Point mutations in a minibinder against a bacterial ATPase domain protein

Target sequence: MLNQPAEISLKVPAEREYALVIRTALGGVSVLKNLDVDAMDDLRTAADEAFDCLMHQSRKARTVEMQVYDSATHLTVVFQADLDPDAAQDCPDITEISRAVLETLVAQADLSLCSCGCVSKITLTLPKAVAQLA

Starting binder sequence: SRMEEIAREMIRILNTSKTPEEATRRLKELVAEKGVSREDLVKIVAGAILALRDTITFEQKASLRKAVDSVN

The target was a histidine kinase/HSP90-like ATPase domain-containing protein from a Clostridiales bacterium, and the binder was a 72-residue minibinder. The site included a charged and polar helical stretch of the target (D41, D42, R44, T45, E49 and D52), the loop residue H56, a loop from C91 to I94, and a largely nonpolar helical surface running from E96 and I97 through A100, V101 and T104 to L105. The binder faced it with its third and fourth helices and the loop between them.

All structures and binding effects described here were predicted by computation, and none was measured in a laboratory. Each candidate carried one mutation in the binder and was compared with the best design so far.

With E59→S in place, predicted binding stayed about level. E59, in the binder's fourth helix, had formed a salt bridge with target R16, whereas serine made no stable contact. That ion pair therefore appeared to contribute little, and the starting design was retained.

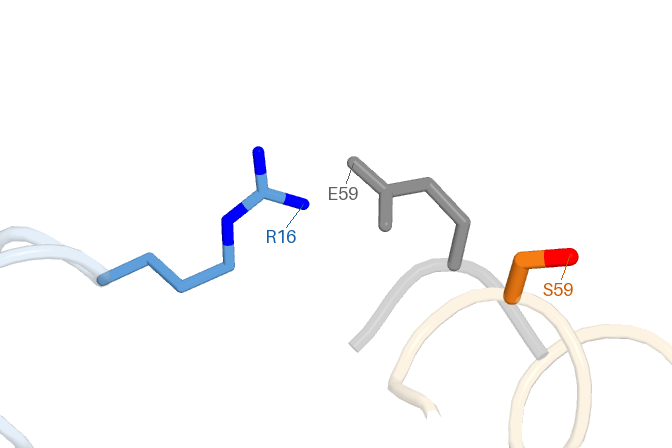
E59→S beside target R16, with the old side chain in gray, the new one in orange and the target in blue. The close-ups each come from a single predicted structure, whose polar contacts are dashed; the text follows the consensus of the predictions, so the two can differ.

The R65→M variant's engagement with the target likely intensified in the model. Arginine, also in the fourth helix, had paired with target E49 and both hydrogen-bonded to and rested on H56. Methionine instead lay against target I94, E96 and I97 in a shifted pose. Binder A46, I49 and F58 gained packing on target V101, I97 and P92 respectively, while some contacts were lost, including that of binder F58 with target R16. A flexible nonpolar chain plausibly suited the two isoleucines, and the mutation was carried forward.

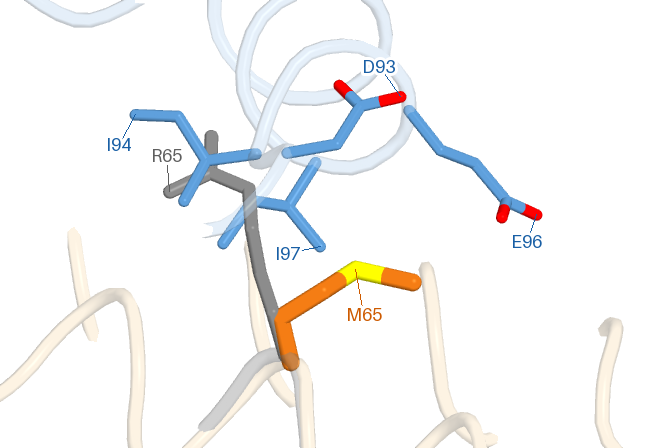
R65→M near target I94, E96 and I97, with the old binder laid onto the new pose.

It seemed from the prediction that the K61→Y variant bound far less strongly than the best design so far. This fourth-helix lysine had formed salt bridges with target E49 and D52 while touching I94. Tyrosine hydrogen-bonded to E49 and lay against E49, D52 and H56, but the pose moved and binder F58 left target P92 and I94. A neutral ring was probably a poor substitute for a positive charge between acidic residues.

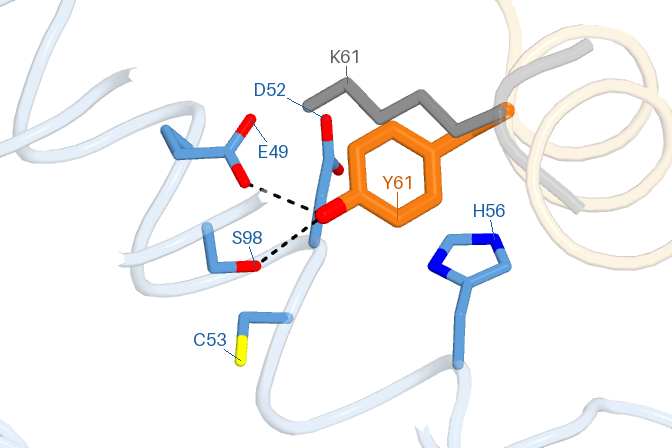
K61→Y near target E49, D52 and H56, with the old binder laid onto the new pose.

The L50→F variant's affinity was estimated to be close to that of the best design so far. Leucine, in the binder's third helix, had packed against target V101, T104 and L105. Phenylalanine kept L105 and reached T45 in place of the others. The position apparently accepted another large hydrophobic side chain without benefiting from it, so leucine stayed.

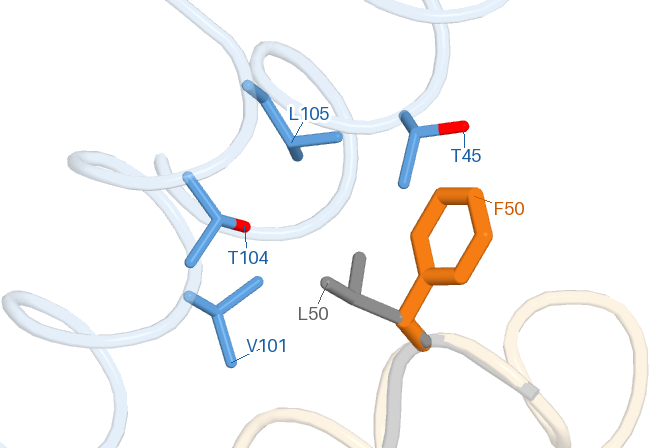
L50→F among target T45, V101, T104 and L105.

The predicted consequence of F58→Q was weakened binding. The fourth-helix phenylalanine had rested on target H56 and on C91, P92 and I94 in the loop. Glutamine kept H56 and added a hydrogen bond to target D52 but gave up the loop, and binder D54 came near the like-charged target D48. The new polar bond seemed not to repay the lost aromatic packing.

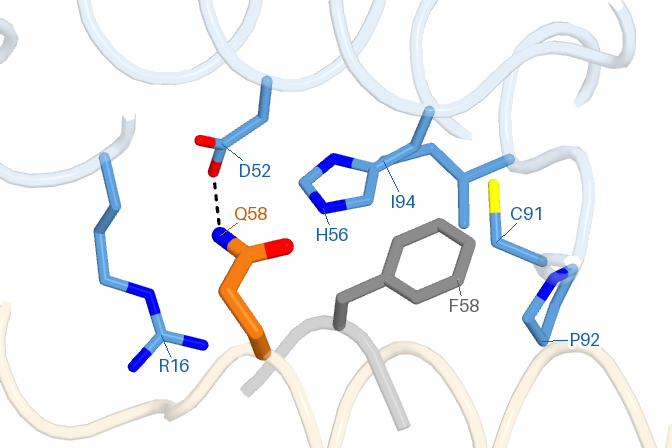
F58→Q with target D52, H56, C91, P92 and I94.

For L50→D, the computed binding outlook was strongly negative. Where leucine had covered target V101, T104 and L105, aspartate only grazed L105. The mutation removed hydrophobic packing and placed a charge beside a mostly nonpolar surface, and both effects were likely to be costly.

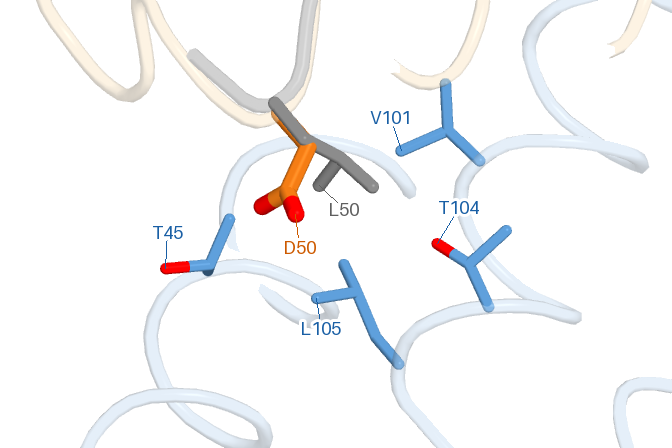
L50→D facing target V101, T104 and L105.

With I49→N in place, predicted binding fell sharply. Isoleucine, in the third helix, had contacted target I97 and V101, and asparagine touched the same residues, so the contacts alone did not explain the loss. A possible reason was that an amide gives up favorable interactions with water when pressed against aliphatic side chains, which offer no hydrogen bonds in return.

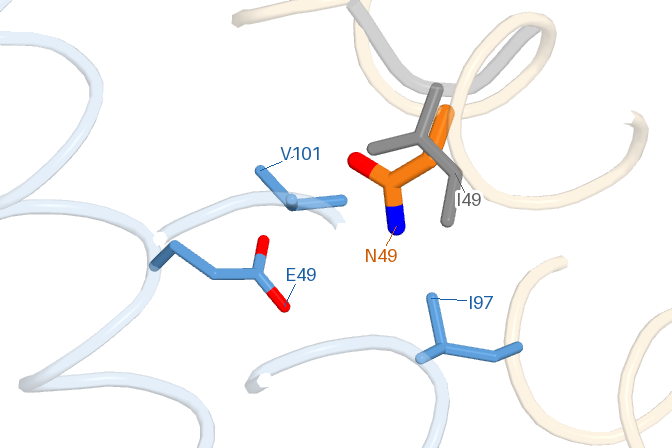
I49→N beside target I97 and V101.

The M65→H variant's modelled engagement with the target likely faded. Methionine had spanned target I94, E96 and I97, but histidine reached only I97. Binder I49, K61 and A62 also lost their packing on target I97, I94 and P92 respectively. The rigid, more polar ring presumably could not follow this surface as methionine did.

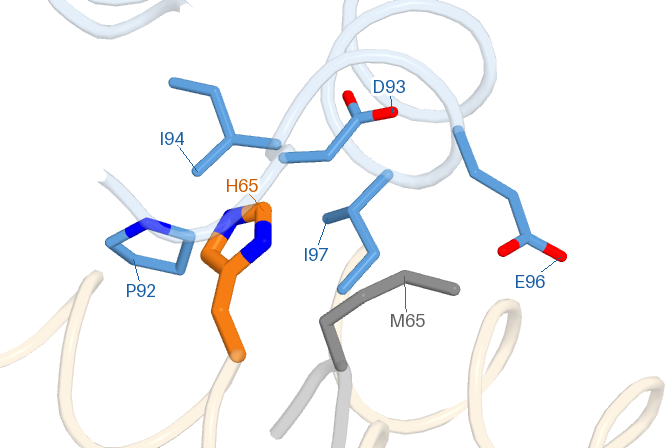
M65→H near target I94, E96 and I97.

The L50→S variant appeared, by prediction, to bind much less strongly than the best design so far. Serine only brushed target V101, T104 and L105, against which leucine had sat firmly. Since serine is neutral, this suggested that the loss of nonpolar bulk was damaging even without the charge that aspartate had brought.

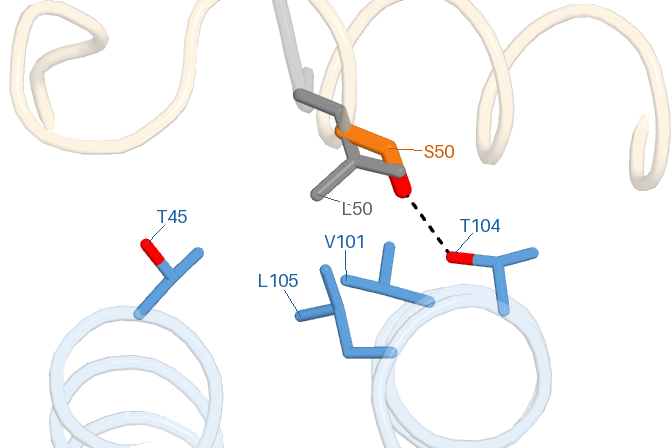
L50→S facing target V101, T104 and L105.

The affinity of the M65→N variant was estimated to be far below that of the best design so far. Asparagine lost methionine's packing on target I94 and E96 and scarcely reached I97, while binder F58 came away from target P92. A short polar side chain apparently had neither the reach nor the chemistry for this patch.

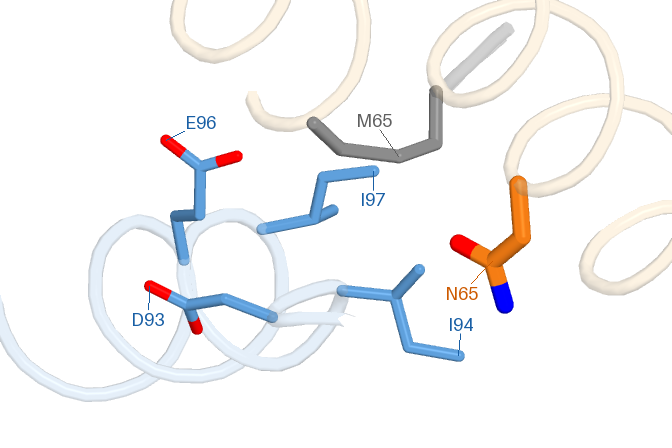
M65→N near target I94, E96 and I97.

The computed consequence of A46→N was greatly weakened binding. Alanine, in the third helix, had fitted against target A100 and V101. Asparagine made only glancing contact with A100, the pose shifted, and binder L50 lost target V101. The larger, polar group was probably hard to accommodate where the helices met through nonpolar side chains.

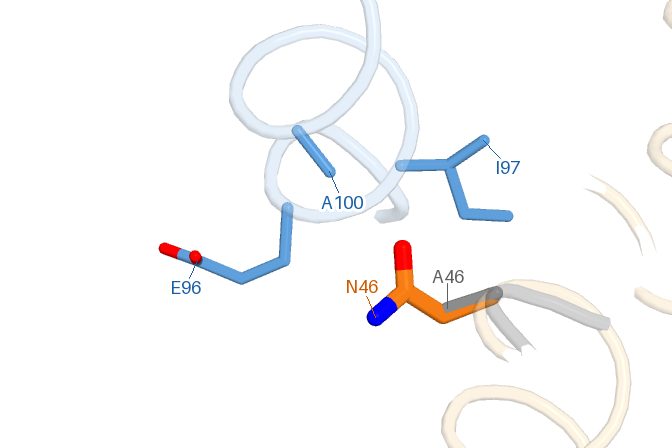
A46→N near target E96, I97 and A100, with the old binder laid onto the new pose.

The predicted outlook for binding with K61→F was strongly negative. Lysine had joined target E49 and D52 through salt bridges and leaned on I94, but the phenylalanine candidate could not be placed on the target with confidence, leaving its contacts unknown. Together with the tyrosine result, this was consistent with a need for positive charge, although ring bulk may also have mattered.

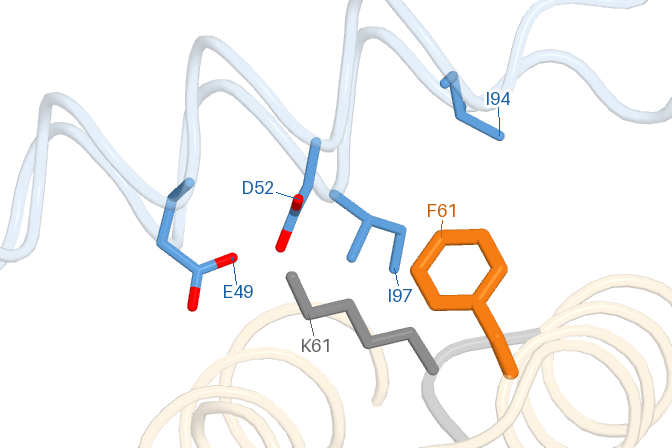
K61→F with target E49, D52, I94 and I97.

With A46→V in place, predicted binding rose. Valine packed on target A100 and V101, as alanine had, and its extra methyl groups may have filled the space between the helices more completely. The gain came although binder I49 lost target I97, binder L50 lost target V101, and binder D54 approached the acidic target D48. This candidate, combining V46 and M65, became the best design so far.

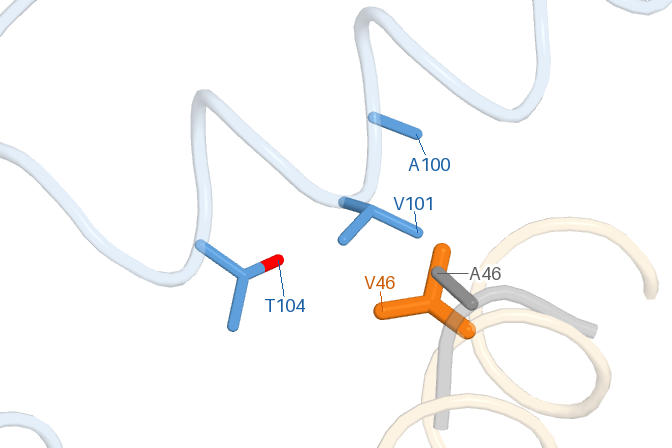
A46→V against target A100, V101 and T104.

In the model, the M65→I variant's engagement with the target likely diminished. Isoleucine preserved methionine's contacts with target I94 and I97 but not with E96. Binder V42 gained packing on target I97, while binder K61 lost it on target I94. Hydrophobicity alone thus seemed insufficient here, and methionine's longer, unbranched chain probably mattered too.

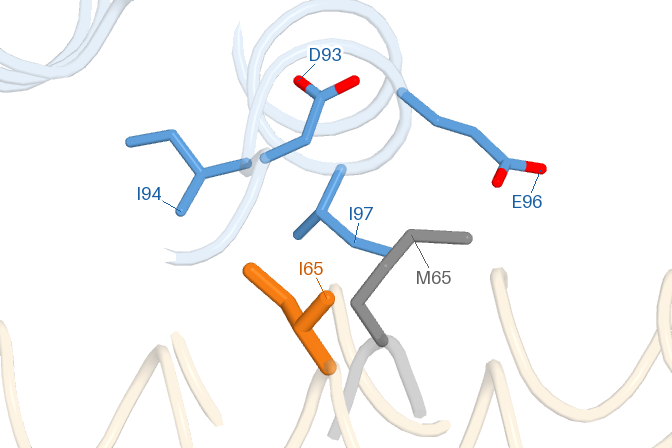
M65→I near target I94, E96 and I97.

The V46→M variant seemed likely, on computation, to bind less strongly than the best design so far. Methionine kept valine's contacts with target A100 and V101 and extended to T104, and binder I49 regained target I97. These added contacts did not account for the decline. The position may simply have suited a compact side chain better than a long, flexible one.

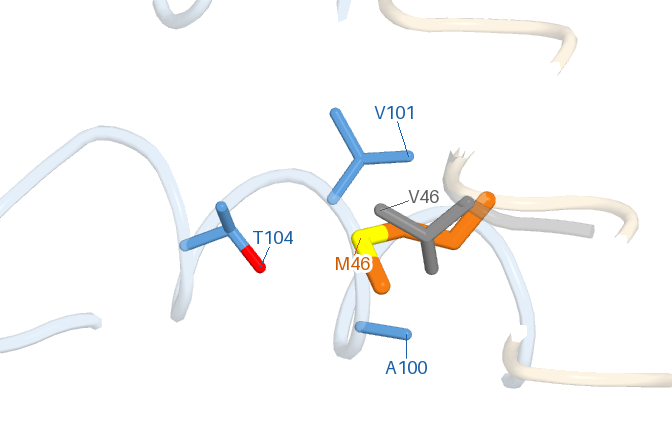
V46→M against target A100, V101 and T104.

The L50→K variant's affinity was estimated to be much lower than that of the best design so far. Lysine abandoned leucine's packing on target T104 and L105 for a salt bridge with D42 and contact with T45. As the pose shifted, binder V46 moved from target A100 to L105, binder V45 left target I97, and binder R38 lost its salt bridge with target E96. The new ion pair apparently could not make up for this rearrangement of the third helix's contacts.

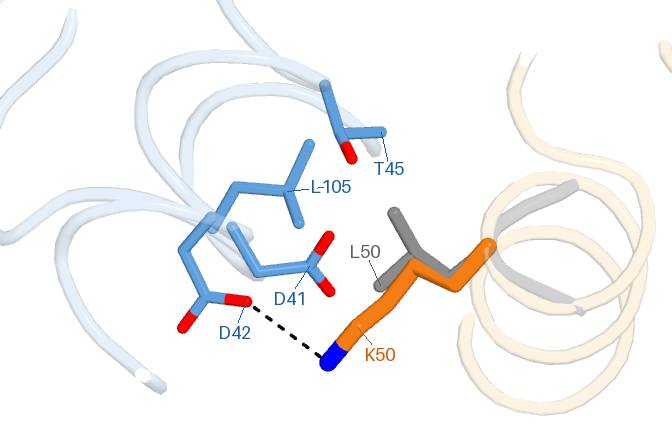
L50→K near target D41, D42, T45 and L105, with the old binder laid onto the new pose.

The predicted consequence of A48→V was strengthened binding. Neither residue at this third-helix position made lasting contact with the target. Elsewhere, binder D54 was no longer close to the like-charged target D48, but binder R53 lost its salt bridge with target D42. The contacts offered no clear explanation, and an indirect effect through the binder's own packing was only a possibility. The mutation was kept alongside V46 and M65.

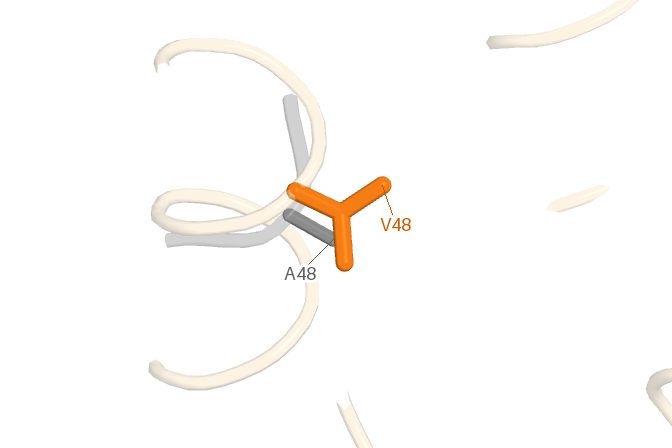
A48→V, with no target residue close enough to be drawn.

For I49→V, the computed binding outlook was essentially neutral. Isoleucine by then packed only on target V101, and valine did the same, while binder R53 recovered its salt bridge with target D42 and binder K61 added packing on target E49. Unlike asparagine, valine preserved a branched nonpolar surface, which probably explained its tolerance. Isoleucine was retained.

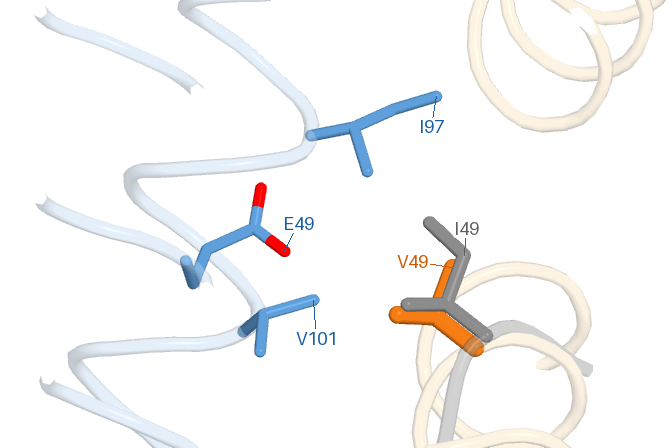
I49→V near target E49, I97 and V101.

With M65→I in place, now in the design carrying V48, predicted binding fell again. Isoleucine reached target I94 and I97 but lacked methionine's contact with E96, and binder K61 once more lost target I94. Binder R53 gained a salt bridge with target D42 and drew away from target R44, without rescuing the candidate. The preference for methionine thus held in both backgrounds.

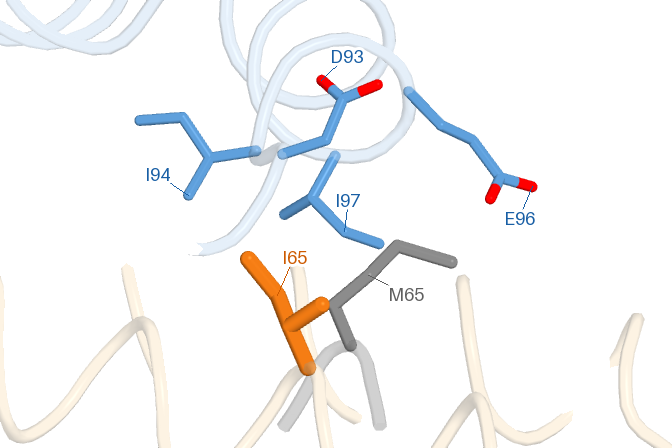
M65→I in the V48 design, near target I94, E96 and I97.

The best design overall carried A46→V, A48→V and R65→M. It was predicted to bind far better than the starting design, and its interface was modelled with confidence.

Final binder sequence: SRMEEIAREMIRILNTSKTPEEATRRLKELVAEKGVSREDLVKIVVGVILALRDTITFEQKASLMKAVDSVN

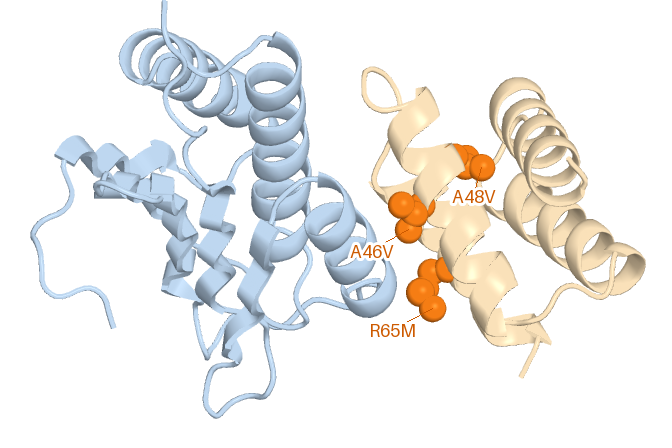
The final complex, with the target in pale blue, the binder in pale orange and the side chains that differ from the start as orange spheres.

Taken together, the predictions favored a binder that covered the target's nonpolar surface from P92 to L105 with side chains of matching size. Along the binder's third helix, this meant a compact valine at 46 against target A100 and V101, isoleucine or valine at 49 against V101, and leucine or phenylalanine at 50 beside L105. Valine was also favored at binder position 48, for reasons that remained unclear.

Along the fourth helix, the predictions favored an aromatic residue at 58 over target H56, P92 and I94, a positively charged lysine at 61 between target E49 and D52, and a long, flexible methionine at 65 across target I94, E96 and I97. The charge at binder position 59 appeared dispensable. Binder R38, R53 and D54 formed salt bridges with target E96, D41 and R44 respectively, and binder V45 packed on target I97, but these positions were not varied. The changes to avoid, according to the predictions, were polar or charged residues at the binder's hydrophobic positions, aromatic rings at 61, a long chain at 46 and a shorter, branched one at 65.